# Mutations in a minibinder against Host factor-I protein

Target, Host factor-I protein: MKYMHMFFDSILMYLEHYEMPCTFVLSNGKPLKGKVVGRDKYMIYVETEEKQHFLFKSNVMDVIPNEKIDLKTAKESVKNHLSKKTRSGI

Starting binder: SLPEEIRRLIREVAREARRDPEAREMLRELAELFREAREALRELQALEPRSEEEAEEIARAIDFAQFIHPMVRHNLRELLAELQQ

Backbone model:
Amino acid sequence: MKYMHMFFDSILMYLEHYEMPCTFVLSNGKPLKGKVVGRDKYMIYVETEEKQHFLFKSNVMDVIPNEKIDLKTAKESVKNHLSKKTRSGI
Amino acid sequence: SLPEEIRRLIREVAREARRDPEAREMLRELAELFREAREALRELQALEPRSEEEAEEIARAIDFAQFIHPMVRHNLRELLAELQQ
């Protein structure tokens, strides 16, 4: 509970690393489609085909990747990706 | 190196989290994830791909295991910062 913000940062790092298109649902309910190109403590840097956006993390209500991140939540997706590769390597 | 930095961060967090059960559980999970990523890299890098498709799968798995390192470092740094407030 006290450390919940760390999981969100891990999702953002994943989306940035893989350049995965996603939809950000903003606090006013409007969708923004783009990809994560950077981040800092307070902000997410999002690039669309037309513009750059600098979003406060507090104004993002949902992040919807365009592709399924393997398995359930983003937390478990990271762990399950590693497990799948370990099984495959045997 | 990044693995050495992560090991140092694990020790620092362990010292600061002595009386924070939630932080200790987070540390345990991050340390386990790091160890699993190290083992996976060792195993994957020893494989001889038998086809172009298998080579691509191995490369993606290596990339993912490598991505785990900066992700773990970031989370350890954030955890340490929270513990020191």
């Amino acid at each position: 509970m006290k450390y919940m913000h760390m999981f969100f940062d891990s999702i953002l790092m994943y989306l940035e690393h893989y350049e995965m298109p996603c939809t950000f649902v903003l606090s006013n309910g409007k969708p923004l489609k783009g990809k994560v190109v950077g981040r800092d403590k307070y902000m997410i840097y999002v690039e669309t085909e037309e513009k750059q956006h600098f979003l406060f993390k507090s104004n993002v209500m949902d992040v919807i990747p365009n592709e399924k991140i393997d398995l359930k939540t983003a937390k478990e997706s990271v762990k399950n990706h590693l497990s799948k590769k370990t099984r495959s390597g045997i | 190196s990044l693995p050495e930095e992560i090991r140092r961060l694990i020790r620092e967090v362990a010292r600061e989290a002595r009386r924070d059960p939630e932080a200790r559980e987070m540390l345990r999970e991050l340390a386990e994830l790091f160890r699993e990523a190290r083992e996976a890299l060792r195993e994957l890098q020893a494989l001889e791909p038998r086809s172009e498709e298998e080579a691509e799968e191995i490369a993606r798995a290596i990339d993912f295991a490598q991505f785990i390192h900066p992700m773990v470092r970031h989370n350890l740094r954030e955890l340490l910062a929270e513990l020191q407030q």

All structures and outcomes described here were computed from a structural model and have not been checked by experiment.

## Step 1: M71L

In this binder, M71L left predicted binding about the same. Met71, on helix 3, lay against target Ser10. Leucine kept that contact and also reached target Met13, without evident benefit. The starting design remained the current lead.

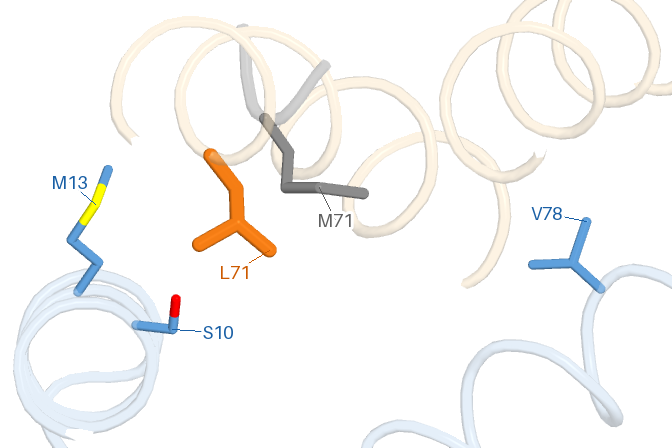
M71L beside target Ser10 and Met13, with the old side chain gray, the new one orange and target residues blue. Dashes in these pictures mark polar contacts in a single prediction; the description keeps to bonds found in a majority of the models.

## Step 2: E36W

Per the model, binding after E36W moved neither up nor down appreciably. Glu36, on helix 2, had no consistent partner on the target, whereas tryptophan rested on target Lys75 and Val78. That added surface was not enough, and the mutation was set aside.

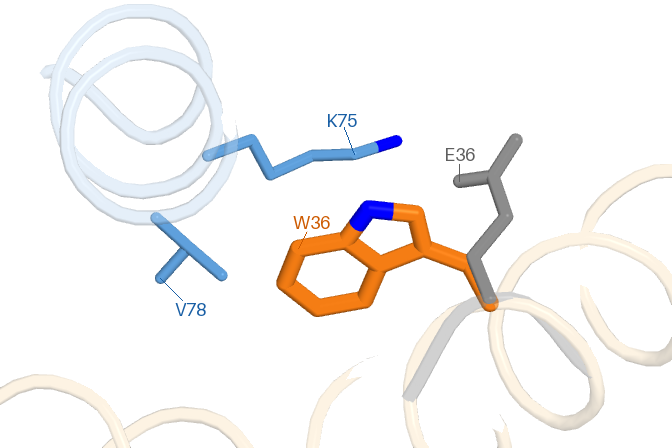
E36W near target Lys75 and Val78, with the old binder overlaid on the new pose.

## Step 3: F67Q

The F67Q variant was predicted to be a far worse binder than the current lead and was dropped. Phe67, on helix 3, had nestled against target Met13, Tyr14 and His17. With glutamine, the binder could not be placed reliably, suggesting that this patch needed a large nonpolar ring.

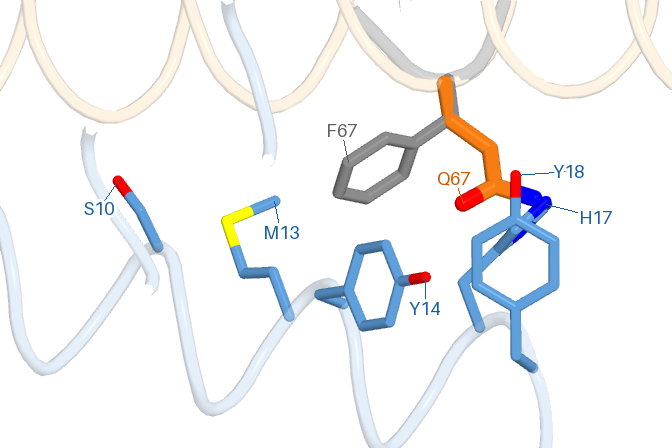
F67Q overlaid on the earlier pose, near target Met13, Tyr14 and His17.

## Step 4: E36W, A61H and M71L

Once the binder acquired E36W, A61H and M71L, the modelled complex was more stable, and this variant became the current lead. Ala61, on helix 3, had made no lasting target contact. The larger histidine reached target Ser77, Val78 and His81, hydrogen bonding to the last. Trp36 again covered target Lys75 and Val78, and binder Leu71 met target Ser10 and Met13.

Elsewhere, binder Leu47 settled against target Leu82 and Lys85, and binder Glu54 hydrogen bonded to target His81. A61H was the only untried ingredient, but it may have depended on the other two.

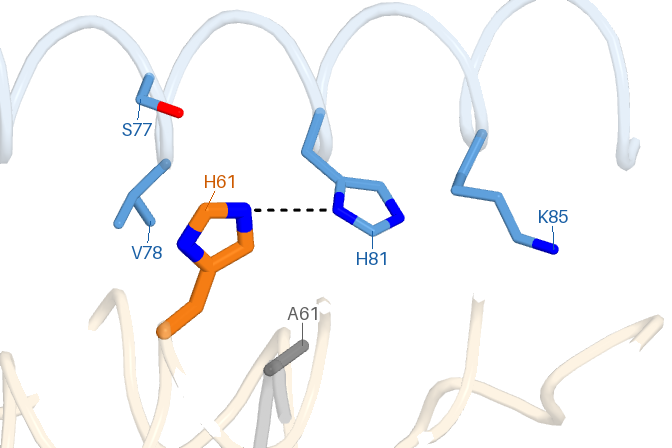
A61H beside target Ser77, Val78 and His81.

## Step 5: W36E, L71M and E78Q

With W36E, L71M and E78Q, predicted engagement of the target waned sharply, so the current lead stood. Glu36 only grazed target Lys75 and left Val78, while Met71 gave up target Met13. On helix 3, Gln78 stayed on target Met6 and removed a negative charge near target Asp9. Any electrostatic relief was probably outweighed by lost packing.

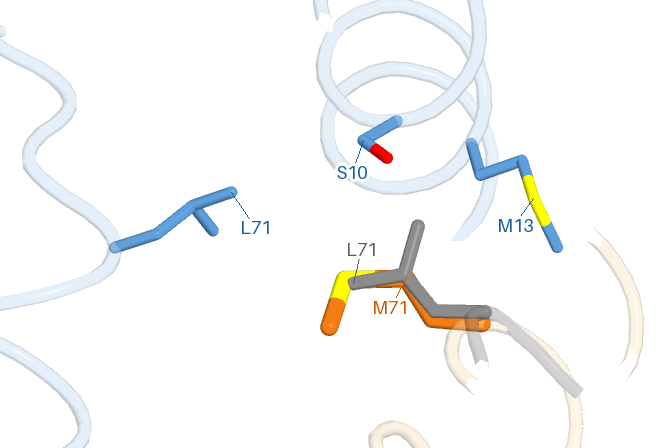
L71M near target Ser10 and Met13.

## Step 6: E22F

E22F did little to alter predicted binding and was not kept. Glutamate and phenylalanine at this helix 2 position both leaned on target Tyr3, while neighboring binder Ala23 lost its contact with that tyrosine in the variant. An aromatic ring apparently offered no net advantage.

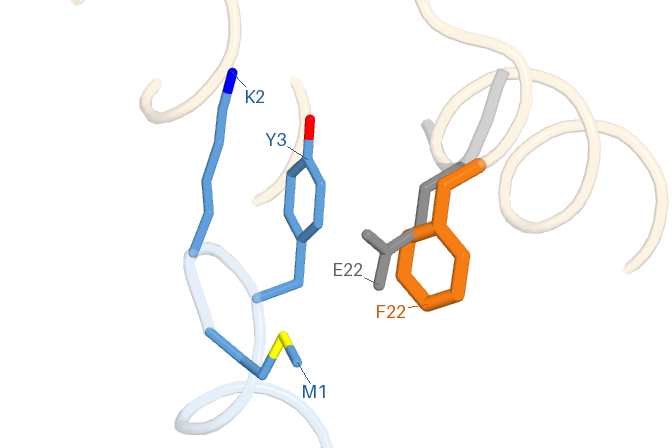
E22F beside target Met1, Lys2 and Tyr3.

## Step 7: M26Q, E57F and E82Q

After M26Q, E57F and E82Q, modelled binding moved steeply downward, and the set was discarded. On helix 2, Gln26 retained target Tyr3 but lost Met6. On helix 3, Phe57 added target Ser77 to an existing His81 contact, while Gln82 left target Tyr3 and His5. Binder Asp20, Glu22 and Ala23 also lost interactions with Tyr3, so a loosened hold on the target's N-terminus was a plausible cause.

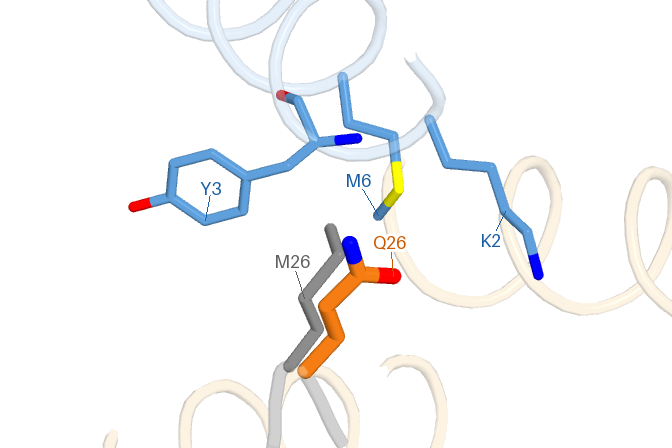
M26Q near target Lys2, Tyr3 and Met6.

## Step 8: D20Q, E54S and D63A

The variant with D20Q, E54S and D63A was computed to be a much poorer binder than the current lead and was rejected. Each mutation removed a carboxylate and its interactions. Loop residue Asp20 had formed a salt bridge with target Lys2 and a hydrogen bond to Tyr3. On helix 3, Glu54 had paired with target His81 and Lys85, and Asp63 had hydrogen bonded to target His17. The neutral replacements made fleeting contact at most, though their individual costs could not be separated.

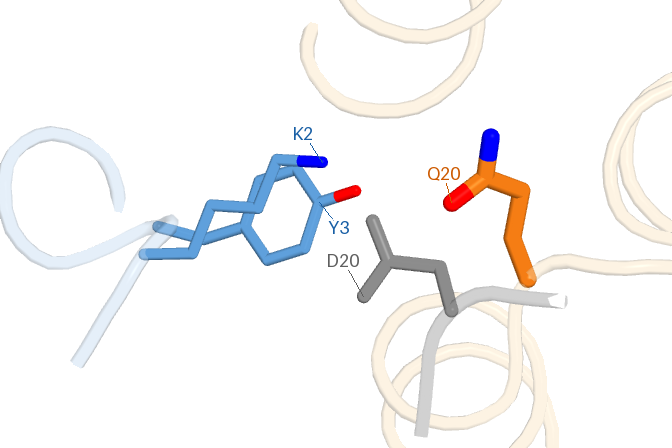
D20Q beside target Lys2 and Tyr3.

## Step 9: W36N

With W36N in the binder, the complex was expected to be far less stable, so tryptophan stayed. Asparagine touched target Thr73 and Lys75 but not Val78, and binder Glu43 and Leu44 came off target Leu82. A new salt bridge from binder Glu39 to target Lys75 did not compensate. Although tryptophan had added little to the starting design, its broad ring seemed important in the current lead.

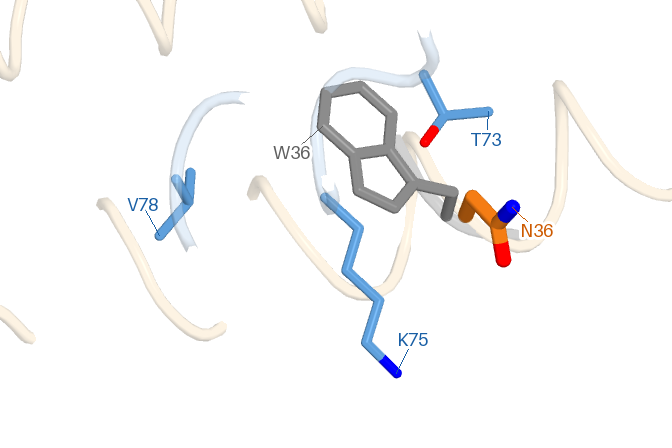
W36N near target Thr73, Lys75 and Val78.

## Step 10: E82M

Predicted engagement of the target by the E82M variant persisted essentially unchanged, and Glu82 was retained. Methionine kept target His5 and traded Tyr3 for Lys2, suggesting that a negative charge was dispensable here.

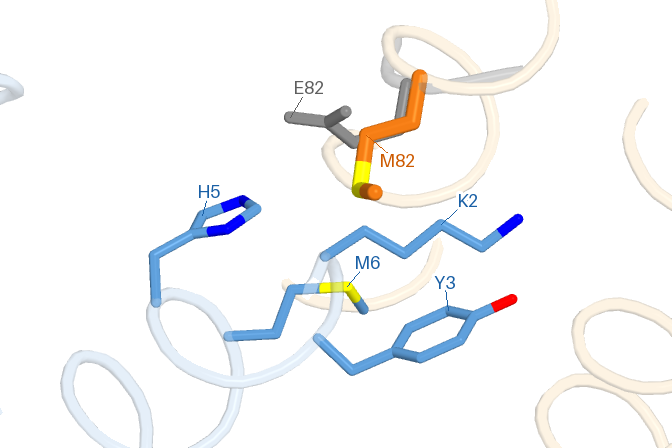
E82M beside target Lys2, Tyr3 and His5.

## Step 11: W36V, L71R and E78A

Together, W36V, L71R and E78A greatly reduced predicted binding and were abandoned. No dependable bound arrangement emerged, leaving only the old contacts as clues. Valine and alanine shortened side chains that had reached target Lys75 and Val78, and Met6, respectively. Arginine brought a bulky charge where leucine had fitted against target Ser10 and Met13. Any of these could have contributed.

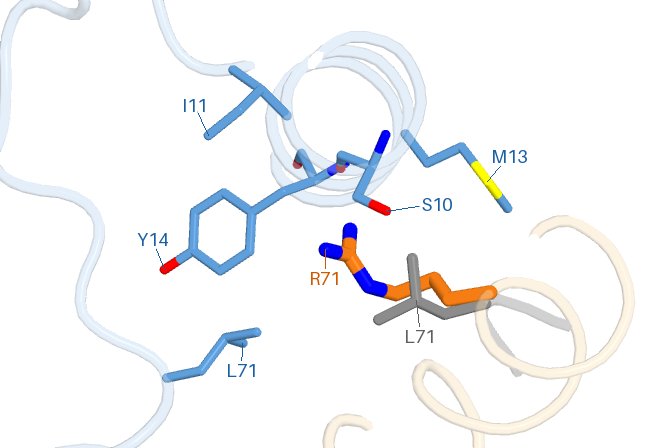
L71R overlaid on the earlier pose, near target Ser10, Met13 and Tyr14.

## Step 12: F64K

Per the model, binding after F64K fell far below that of the current lead, which was kept. Phe64, on helix 3, had sat against target Leu71, Ala74 and Lys75. Lysine merely brushed target Tyr18 and Ser77, and binder Glu54 and Ile58 lost interactions with target His81. A positive charge probably suited this largely nonpolar site poorly, especially beside a target lysine.

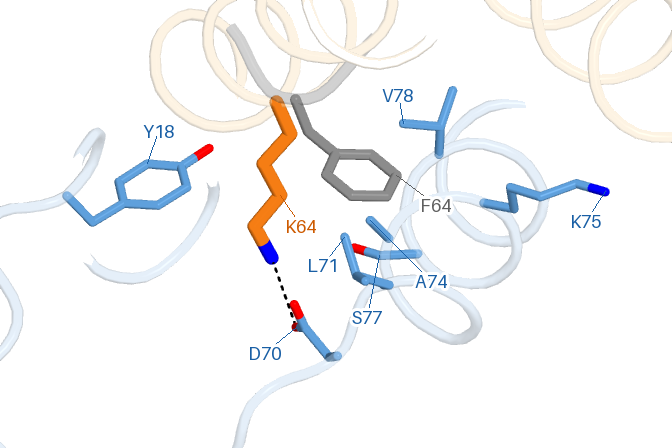
F64K among target Tyr18, Leu71, Ala74, Lys75 and Ser77.

## Step 13: E43L

The E43L variant was predicted to be about as good a binder as the current lead and was not adopted. Both side chains at this helix 2 position touched target Leu82. The methylene groups of glutamate may already have supplied the useful nonpolar contact.

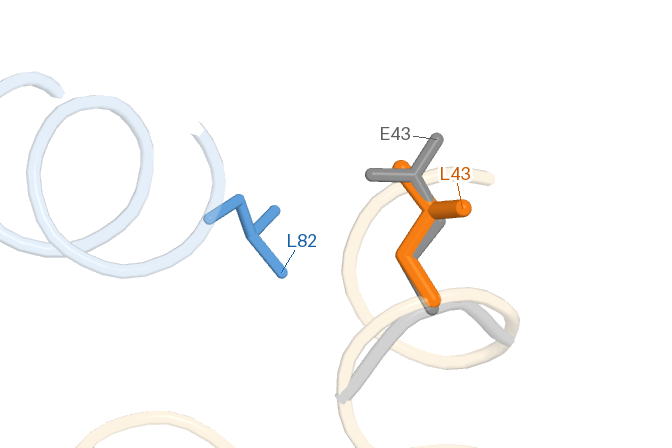
E43L beside target Leu82.

## Step 14: E43D, F67N and L79V

When the binder took on E43D, F67N and L79V, the modelled complex was much less stable, and none was kept. The binder's placement became uncertain. All three mutations shortened contacting side chains: Glu43 had met target Leu82, Phe67 the patch around target Tyr14, and Leu79, on helix 3, target Tyr3 and Met6. The result echoed F67Q, making the missing ring a likely, but not isolated, contributor.

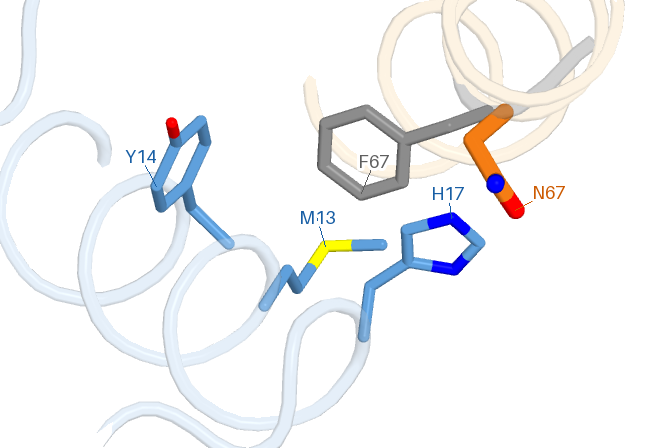
F67N overlaid on the earlier pose, near target Met13, Tyr14 and His17.

## Step 15: E43H, L44Q and F64A

Computed engagement by the variant carrying E43H, L44Q and F64A dropped markedly, and the current lead held. The model found no trustworthy docking arrangement. Beforehand, Glu43 had touched target Leu82, its neighbor Leu44 had covered target Val78 and Leu82, and Phe64 had occupied the site around target Ala74. Stripping hydrophobic bulk from this face probably hurt, consistent with F64K.

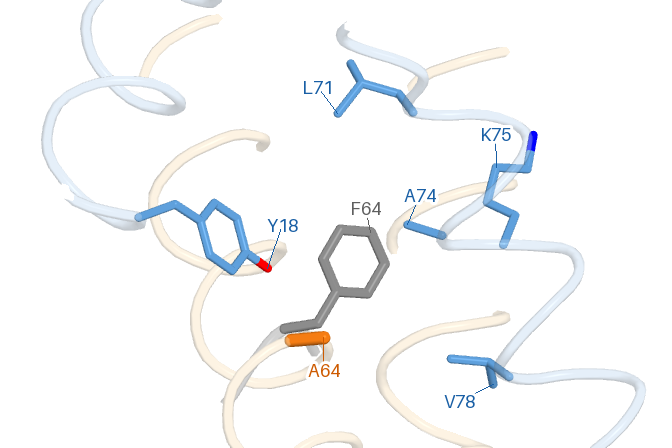
F64A near target Leu71, Ala74, Lys75 and Val78.

## Step 16: I58Q

In this binder, I58Q boosted predicted binding and joined the current lead. Ile58, on helix 3, had pressed against target His81, which glutamine hardly reached. Binder Glu57 gained a salt bridge to target Lys84, while binder Glu54 and His61 lost their hydrogen bonds to target His81. These mixed changes did not clearly explain the gain.

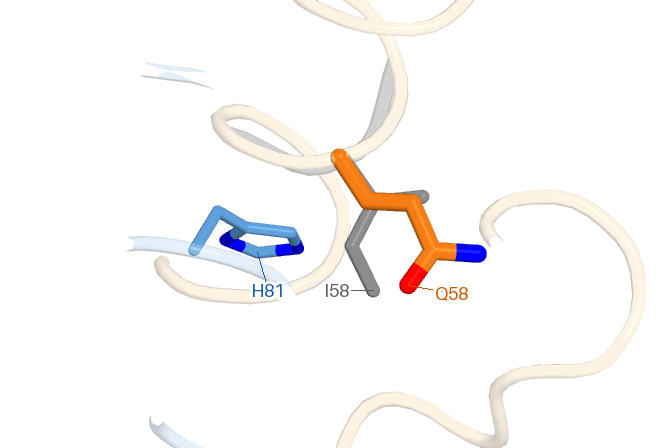
I58Q beside target His81.

## Step 17: P70S

Modelled binding after P70S moved upward, and the mutation was carried forward. Proline and serine alike only skimmed target Met13, so direct contact offered no explanation. Proline lacks a backbone NH and tends to distort helices, so replacing it may have relaxed helix 3. Farther away, binder Asp20 gained packing against target Tyr3, and binder Glu22 a hydrogen bond to the backbone of target Lys2.

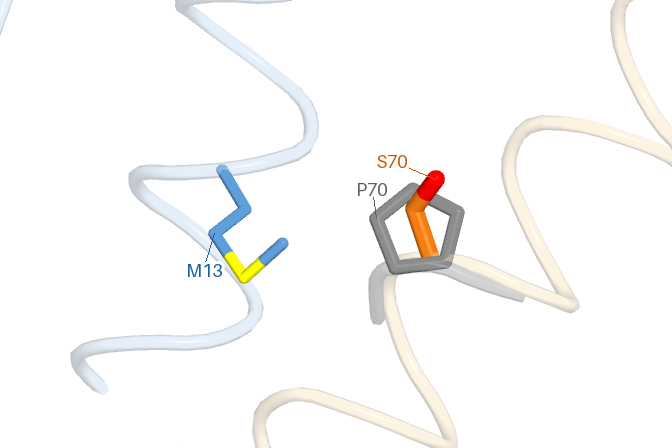
P70S beside target Met13.

## Step 18: E43V, L71S and E78M

The variant with E43V, L71S and E78M was predicted to be a worse binder than the current lead and was not retained. Val43 still touched target Leu82, and Met78 kept target Met6 while adding Asp9. Ser71, however, lost target Ser10 and scarcely reached Met13. That gap may have contributed, as may the separation of binder Leu44 from target Val78 and binder Leu47 from target Leu82.

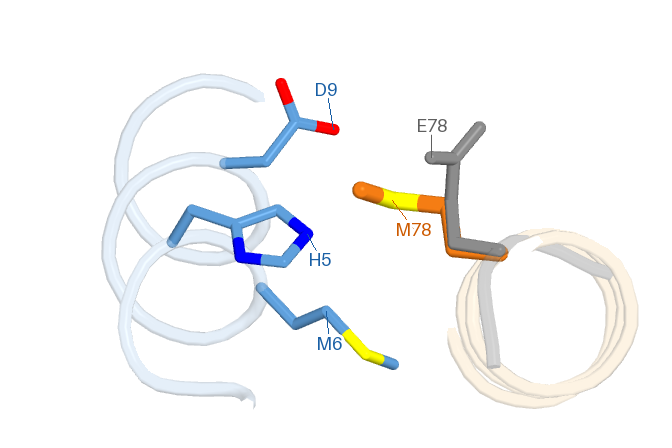
E78M near target His5, Met6 and Asp9.

## The design with E36W, I58Q, A61H, P70S and M71L

The best design came from step 17 and was predicted to bind far better than the start, with a confidently modelled interface.

Final sequence: SLPEEIRRLIREVAREARRDPEAREMLRELAELFRWAREALRELQALEPRSEEEAEEQARHIDFAQFIHSLVRHNLRELLAELQQ

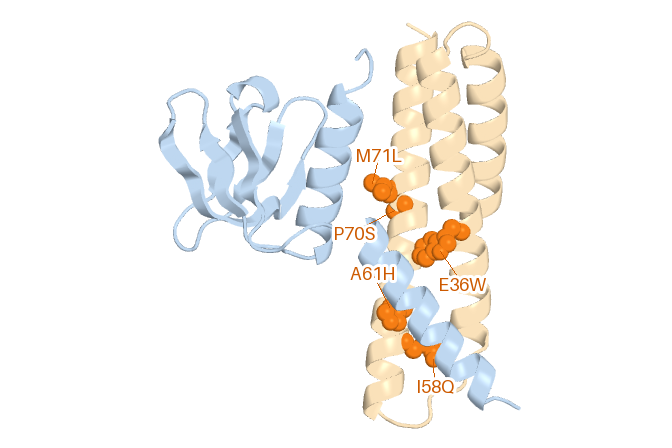
The final complex, with the target pale blue, the binder pale orange and side chains that differ from the start as orange spheres.

## What this target wants from a binder

The predictions favored large hydrophobic side chains on two target surfaces. Binder Phe67 covered target Met13, Tyr14 and His17, with binder Leu71 alongside. Binder Phe64 and Trp36 covered the target helix from Leu71 to Val78, and binder His61, introduced in combination, extended that coverage to target His81. Single polar or charged replacements of the aromatics at 36, 64 and 67 were very costly.

With less certainty, since they changed in groups, the predictions favored keeping binder Met26, Leu44 and Leu79 nonpolar, and keeping acids at 20, 54 and 63. They also preferred glutamine to isoleucine at 58 and serine to proline at 70.

Extra hydrophobicity at binder positions 22, 43 and 82 brought no predicted gain. The changes to avoid were those that shrank the central hydrophobic side chains or made them polar, or that loosened the contacts around target Lys2, Tyr3 and Met6.